Biochemist: The target is frataxin from Spironucleus salmonicida: MTYSLQVTSVLNNIQSLVEKALNVDTQLSYGVLQFPANNGQYVLNKQNPTQQLWLSSPVSGPSHFDLVDGKFKRNGVEISDLLKRELGIE

The starting nanobody, numbered sequentially, is: QVQLVESGGGLVQPGGSLRLSCAASGFTFTDYWMNWYRQVPGQGLEWVTSILDDGSTRYADSVKGRFTVSRDNPKSTVSLQMNSLKPEDTGVYYCMARGLRASLPDHWGQGTQVTVSS

Predicted starting complex, target first:
């Protein structure tokens, strides 16, 4: 599965997760997902040149996740798991 | 061999200023985003600011307009100018280097104490 397909799938999945769990409106356009939470604005954006997914979190700051076996990870942590922890989602 | 050493912390009155410095060694400084975090009494670790490899900056809402981060790549240092300090800014400030690639480990400093008290 290509990077483009995988990053799109992950952003769509995160959008669904956030909208269901937080009852907030999100914006997903041009590979950029944004939503308000934790007294700030979360931004996730694709980074084609490095084949990464970048996160700007009001809790943990900016970070980036590499594509590993179909998932976006940093230091062994998948981006969706980090977001669940920060947002209080089971 | 890898080191991040923070300095410049201390005691200051509300409304005062401090300048923190973080000296890096043992890794290729330009391959890293540099970050400041703080441990505030009674709270968890809080992200404060970041400066990316291209020099662009990010700030937590609580410090925007008061704090300025900068980096000096030839000297392998990052600095944090803290103005208009408040008692809420009291805490241990940590420098952290976040590598641009998954193969580059994160590096943490030991911290420097900032106390804002009247």

How does it sit?

Structural biologist: Every structure and effect here is predicted; none is measured. The binder's Trp33, Trp47 and Ser50 surround the target's Pro62, while CDR3 hydrogen-bonds to the target's Gln52, Pro62, His64, Asp66, Arg74 and Asn75.

Biochemist: Take glutamate in place of Arg98 and Arg101, proline in place of Gly99 and leucine in place of Asp106, all in CDR3. How does affinity compare?

Structural biologist: It is predicted to fall far short, with no reliable pose. Likely losses include Arg98's hydrogen bond to the target's Pro62 backbone and Asp106's salt bridge to its Arg74.

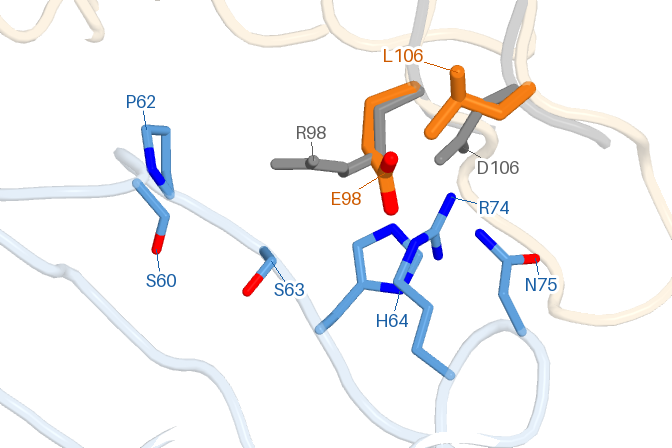
Glutamate 98 and leucine 106 overlaid on the earlier pose near target Pro62 and Arg74, with old side chains gray, new orange and target blue. The close-ups each come from a single predicted structure, whose polar contacts are dashed; the discussion ignores those that don't recur across predictions.

Biochemist: True or false: binding weakens with glutamine in place of CDR2's Arg58, serine in place of Arg98, methionine in place of CDR3's Leu104 and threonine in place of Asp106.

Structural biologist: True, greatly, by prediction. No convincing complex forms. Positions 58 and 104 only graze the target, so suspicion falls on 98 and 106.

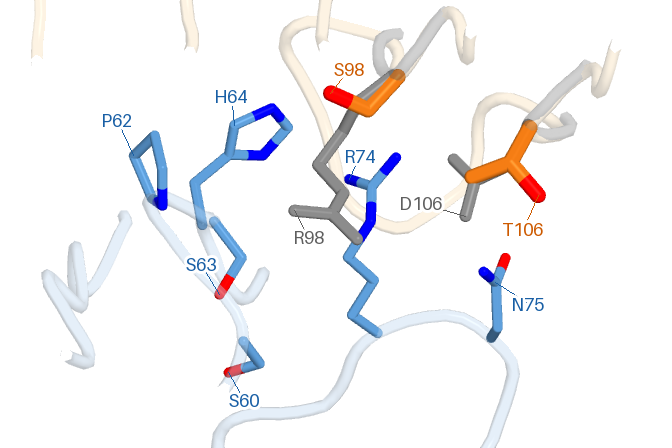
Serine 98 and threonine 106 overlaid near target Pro62 and Arg74.

Biochemist: Does lysine in place of Gly99 make a stronger binder?

Structural biologist: No, it is predicted far weaker, with no dependable pose. Glycine's backbone bonds to the target's His64 and Arg74, perhaps leaving no room for a side chain.

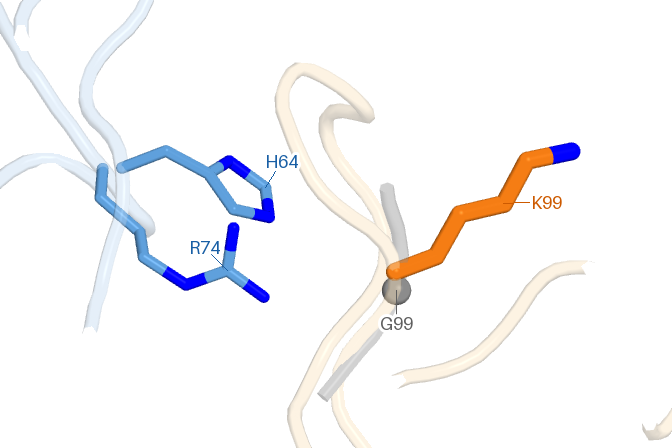
Lysine 99 overlaid near target His64 and Arg74.

Biochemist: With asparagine in place of Arg98 and valine in place of Gly99, does binding go down?

Structural biologist: Yes, predicted binding plunges and placement becomes uncertain. Both original residues hydrogen-bond to the target, so either edit could be responsible.

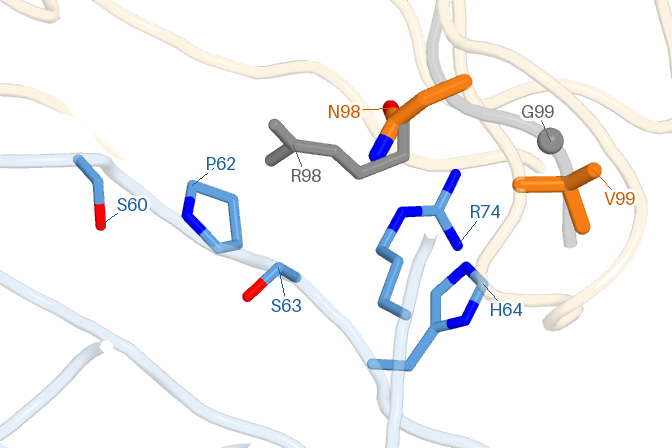
Asparagine 98 and valine 99 overlaid near target Pro62 and Arg74.

Biochemist: State the effect of glycine in place of Trp33, valine in place of Leu52, asparagine in place of Ala102 and glutamate in place of Asp106.

Structural biologist: The predicted interaction is greatly diminished, without a credible pose. These edits span all three CDRs; losing Trp33's packing on the target's Trp54 and Pro62 through His64 is one possible cause.

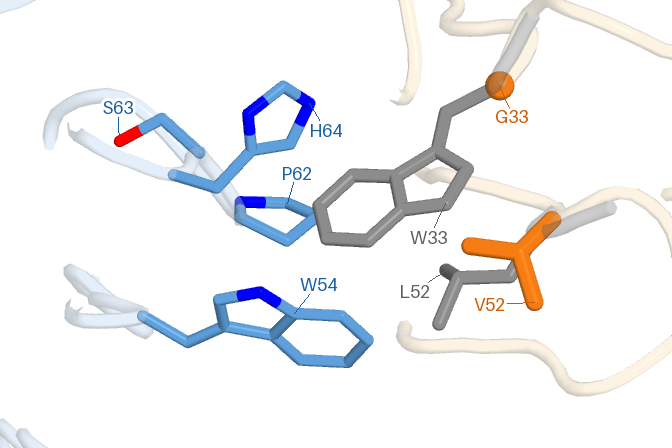
Glycine 33 and valine 52 overlaid near target Trp54 and Pro62.

Biochemist: How does the variant with phenylalanine in place of Arg58 and lysine in place of CDR3's Pro105 compare?

Structural biologist: It outperforms the start in predicted affinity and becomes the parent. Arg58 only brushed the target's Pro62; phenylalanine packs against its Trp54, as Leu52 now does. Lys105 hardly reaches the target, so aromatic packing seems the likelier explanation.

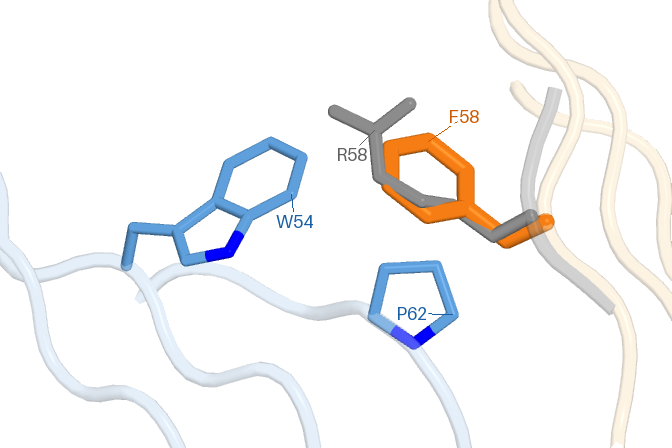
Phenylalanine 58 near target Trp54 and Pro62.

Biochemist: True or false: lysine in place of CDR3's Leu100 weakens binding.

Structural biologist: False; predicted binding is about equal, and the parent stays. Both residues bond to the target's His64 through their backbone, which needs no particular side chain.

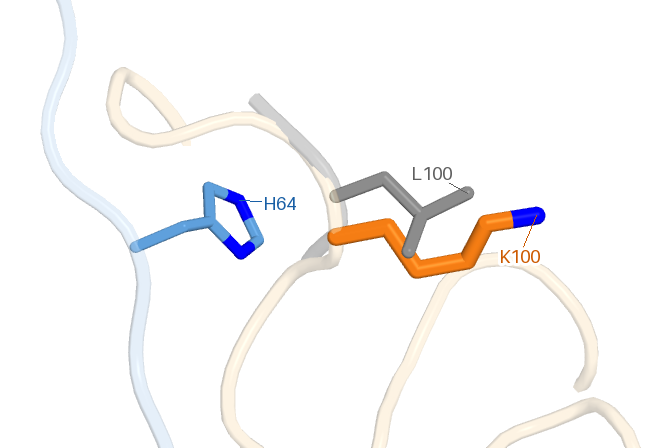
Lysine 100 near target His64.

Biochemist: Is binding stronger with isoleucine in place of Trp33, methionine in place of Arg98, histidine in place of Leu100 and tyrosine in place of Asp106?

Structural biologist: No, it is predicted far weaker, with no settled pose. Methionine and tyrosine lack the charged groups that Arg98 and Asp106 bring, though no edit is isolated.

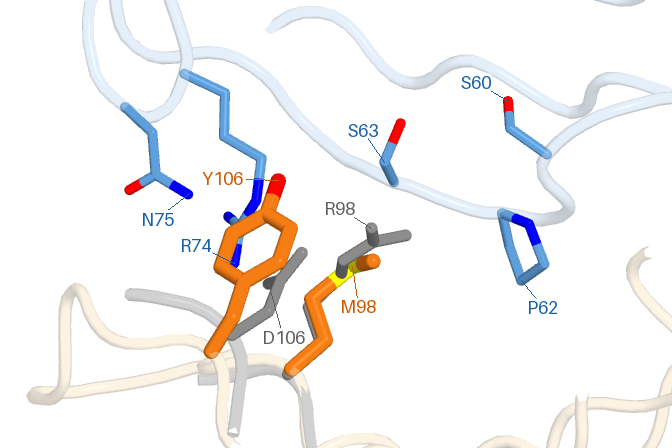
Methionine 98 and tyrosine 106 overlaid near target Pro62 and Arg74.

Biochemist: With only isoleucine in place of Trp33, does binding go down?

Structural biologist: No, predicted binding rises sharply, giving a new parent. Tryptophan spread across the target's Trp54 and Pro62 through His64; isoleucine concentrates on Pro62. Arg98 gains a bond to the target's Ser60 backbone, and Trp47 shifts toward its Val59. The smaller side chain may allow better seating.

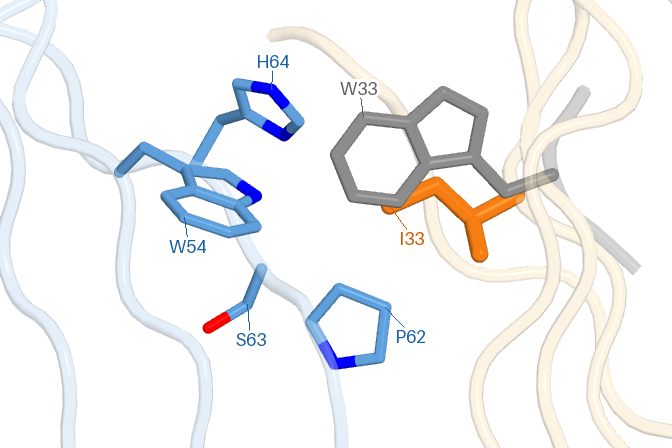
Isoleucine 33 near target Trp54, Pro62 and His64.

Biochemist: What do aspartate in place of CDR2's Ser56 and proline in place of Lys105 do?

Structural biologist: They leave the predicted interaction essentially unaltered, so the parent stays. Neither new residue steadily touches the target, and Lys105 only skimmed its Asn75.

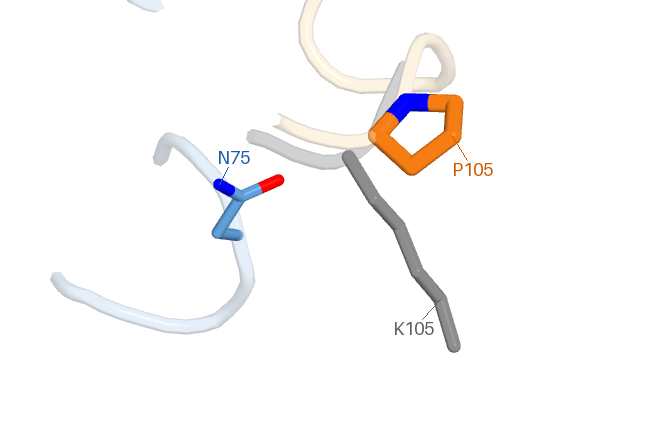
Proline 105 with target Asn75.

Biochemist: How does leucine in place of CDR2's Ser50 compare?

Structural biologist: Its predicted affinity falls far short, and no trustworthy pose emerges. Serine already lies against the target's Pro62, so leucine probably crowds it.

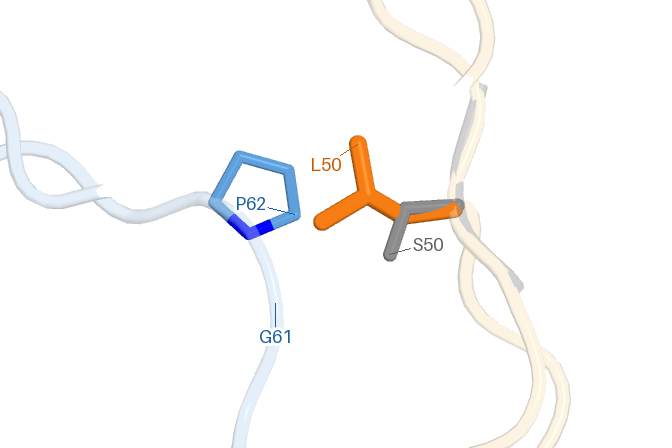
Leucine 50 overlaid near target Gly61 and Pro62.

Biochemist: True or false: tryptophan in place of Ile33 with leucine in place of Phe58 weakens binding.

Structural biologist: True, as modelled. Tryptophan regains its broad contacts, but Arg98 loses the target's Ser60. Leucine keeps the target's Pro62 while losing its Trp54. Both edits may contribute.

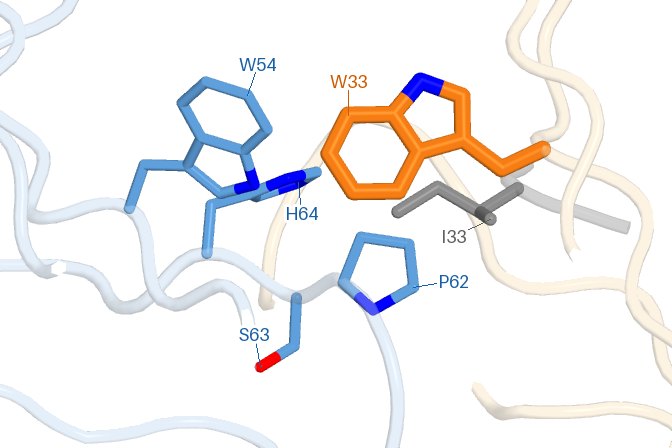
Tryptophan 33 near target Trp54, Pro62 and His64.

Biochemist: Does threonine in place of CDR2's Leu52 make a stronger binder?

Structural biologist: No, it is expected to bind about as well; the parent stays. Packing on the target's Pro62 fades to a graze, so leucine's bulk seems dispensable.

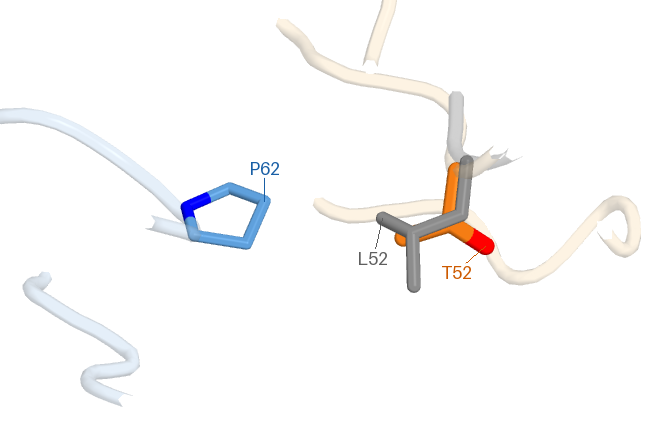
Threonine 52 near target Pro62.

Biochemist: With alanine in place of Ser50, threonine in place of Leu52, isoleucine in place of Leu100 and serine in place of Ala102, does binding go down?

Structural biologist: No, predicted binding goes up, and this becomes the parent. Ala50 and Thr52 keep packing on the target's Pro62. Ile100 adds packing and a backbone bond to its His64, and Ser102's hydroxyl bonds to its Asp66. These gains may outweigh Arg101's lost contacts, including a salt bridge to that aspartate, but no single edit earns the credit.

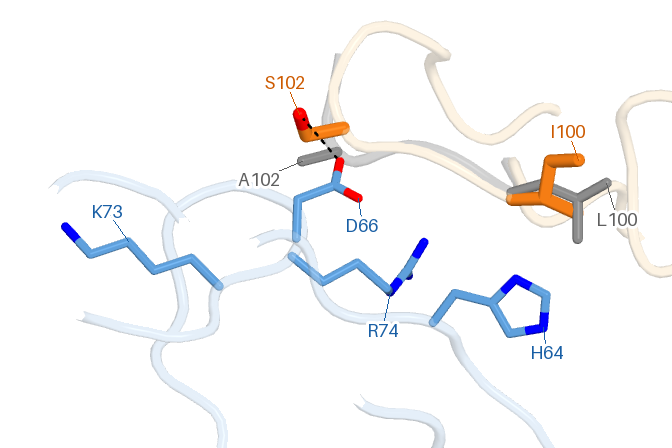
Serine 102 and isoleucine 100 near target His64 and Asp66.

Biochemist: State the effect of phenylalanine in place of Arg98, aspartate in place of Gly99, arginine in place of Ser102 and threonine in place of Leu104.

Structural biologist: The predicted interaction is much diminished, with placement unresolved. Phenylalanine cannot make Arg98's side-chain hydrogen bonds, and the hydroxyl facing the target's Asp66 disappears too.

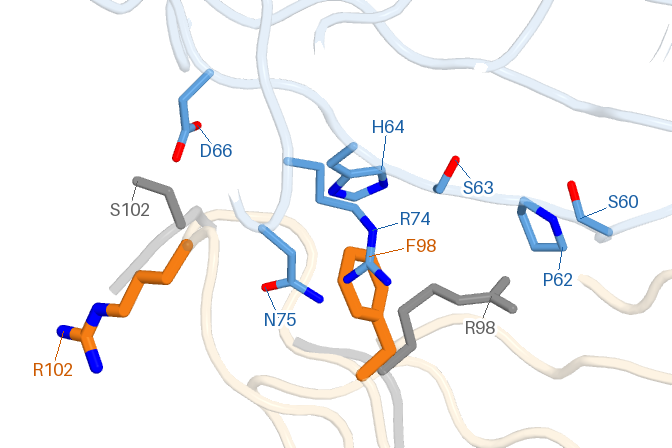
Phenylalanine 98 and arginine 102 overlaid near target Pro62, Asp66 and Arg74.

Biochemist: How does isoleucine in place of Phe58 compare?

Structural biologist: It falls far short in predicted affinity. Both pack on the target's Pro62, and framework Tyr37 and Trp47 even gain contacts, so the contacts don't explain it. The flat ring's shape may matter.

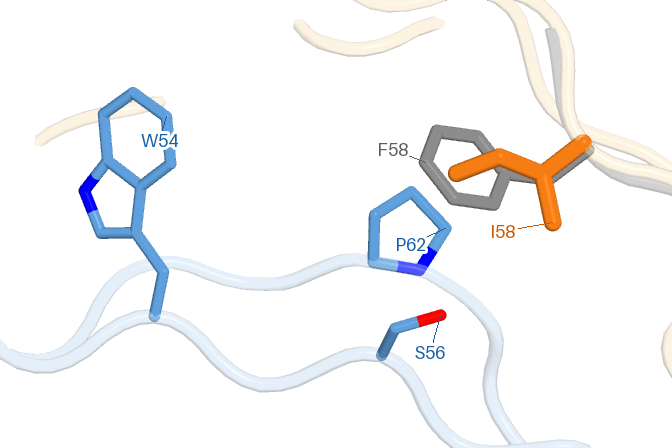
Isoleucine 58 near target Trp54 and Pro62.

Biochemist: True or false: asparagine in place of Arg98, alone, weakens binding.

Structural biologist: True, by a large predicted margin. Asparagine bonds to the target's Pro62 backbone and Arg74 but misses its Ser60 and Ser63, and Ile100 loses a bond to its His64. Arginine's reach apparently outweighs having a like charge nearby.

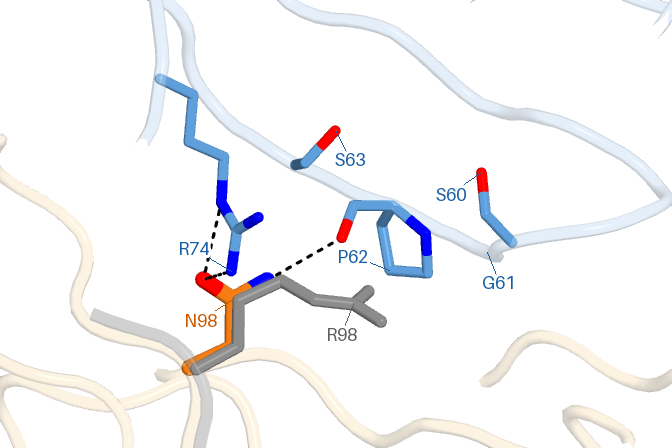
Asparagine 98 near target Ser60, Pro62 and Arg74.

Biochemist: Is binding stronger with valine in place of Ile33, asparagine in place of Ala50, alanine in place of CDR2's Asp53 and glycine in place of Ser102?

Structural biologist: No, it is predicted far weaker, lacking a reliable pose. Asparagine might crowd the target's Pro62, and glycine has no hydroxyl for its Asp66; the causes can't be separated.

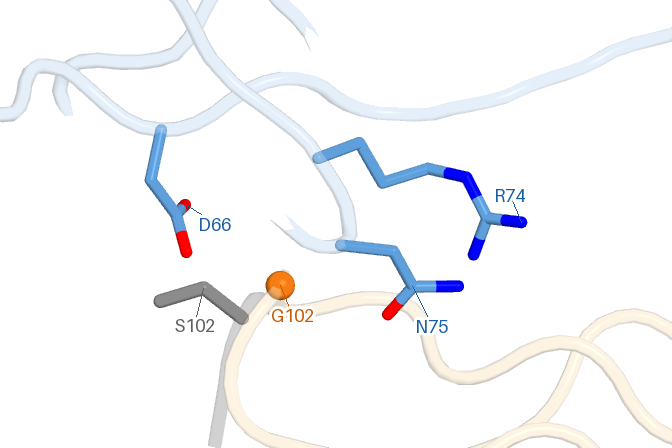
Glycine 102 overlaid near target Asp66.

Biochemist: Which design is best overall?

Structural biologist: The one carrying Ile33, Ala50, Thr52, Phe58, Ile100, Ser102 and Lys105, with a confidently modelled interface and predicted binding far above the start: QVQLVESGGGLVQPGGSLRLSCAASGFTFTDYIMNWYRQVPGQGLEWVTAITDDGSTFYADSVKGRFTVSRDNPKSTVSLQMNSLKPEDTGVYYCMARGIRSSLKDHWGQGTQVTVSS

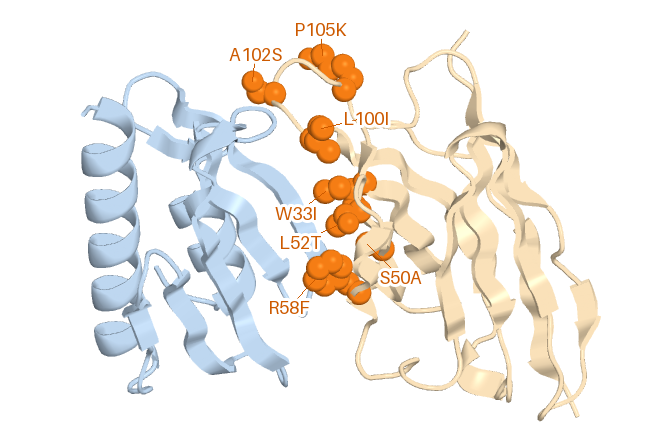
The final complex, target pale blue and binder pale orange, with changed side chains as orange spheres.

Biochemist: What does this target want from a binder?

Structural biologist: The predictions favor a close fit around its Pro62: isoleucine rather than tryptophan at binder position 33, a small residue at 50 and phenylalanine at 58, with Trp47 alongside. In CDR3 they favor Arg98 reaching the target's backbone, and glycine at 99. Ile100 against the target's His64, Ser102 at its Asp66 and Asp106 paired with its Arg74 also belong to the best design, though none is tested alone. Binder positions 52, 56 and 105 look tolerant. The predictions argue against bulk at 50 or 99, losing the ring at 58 and shortening Arg98.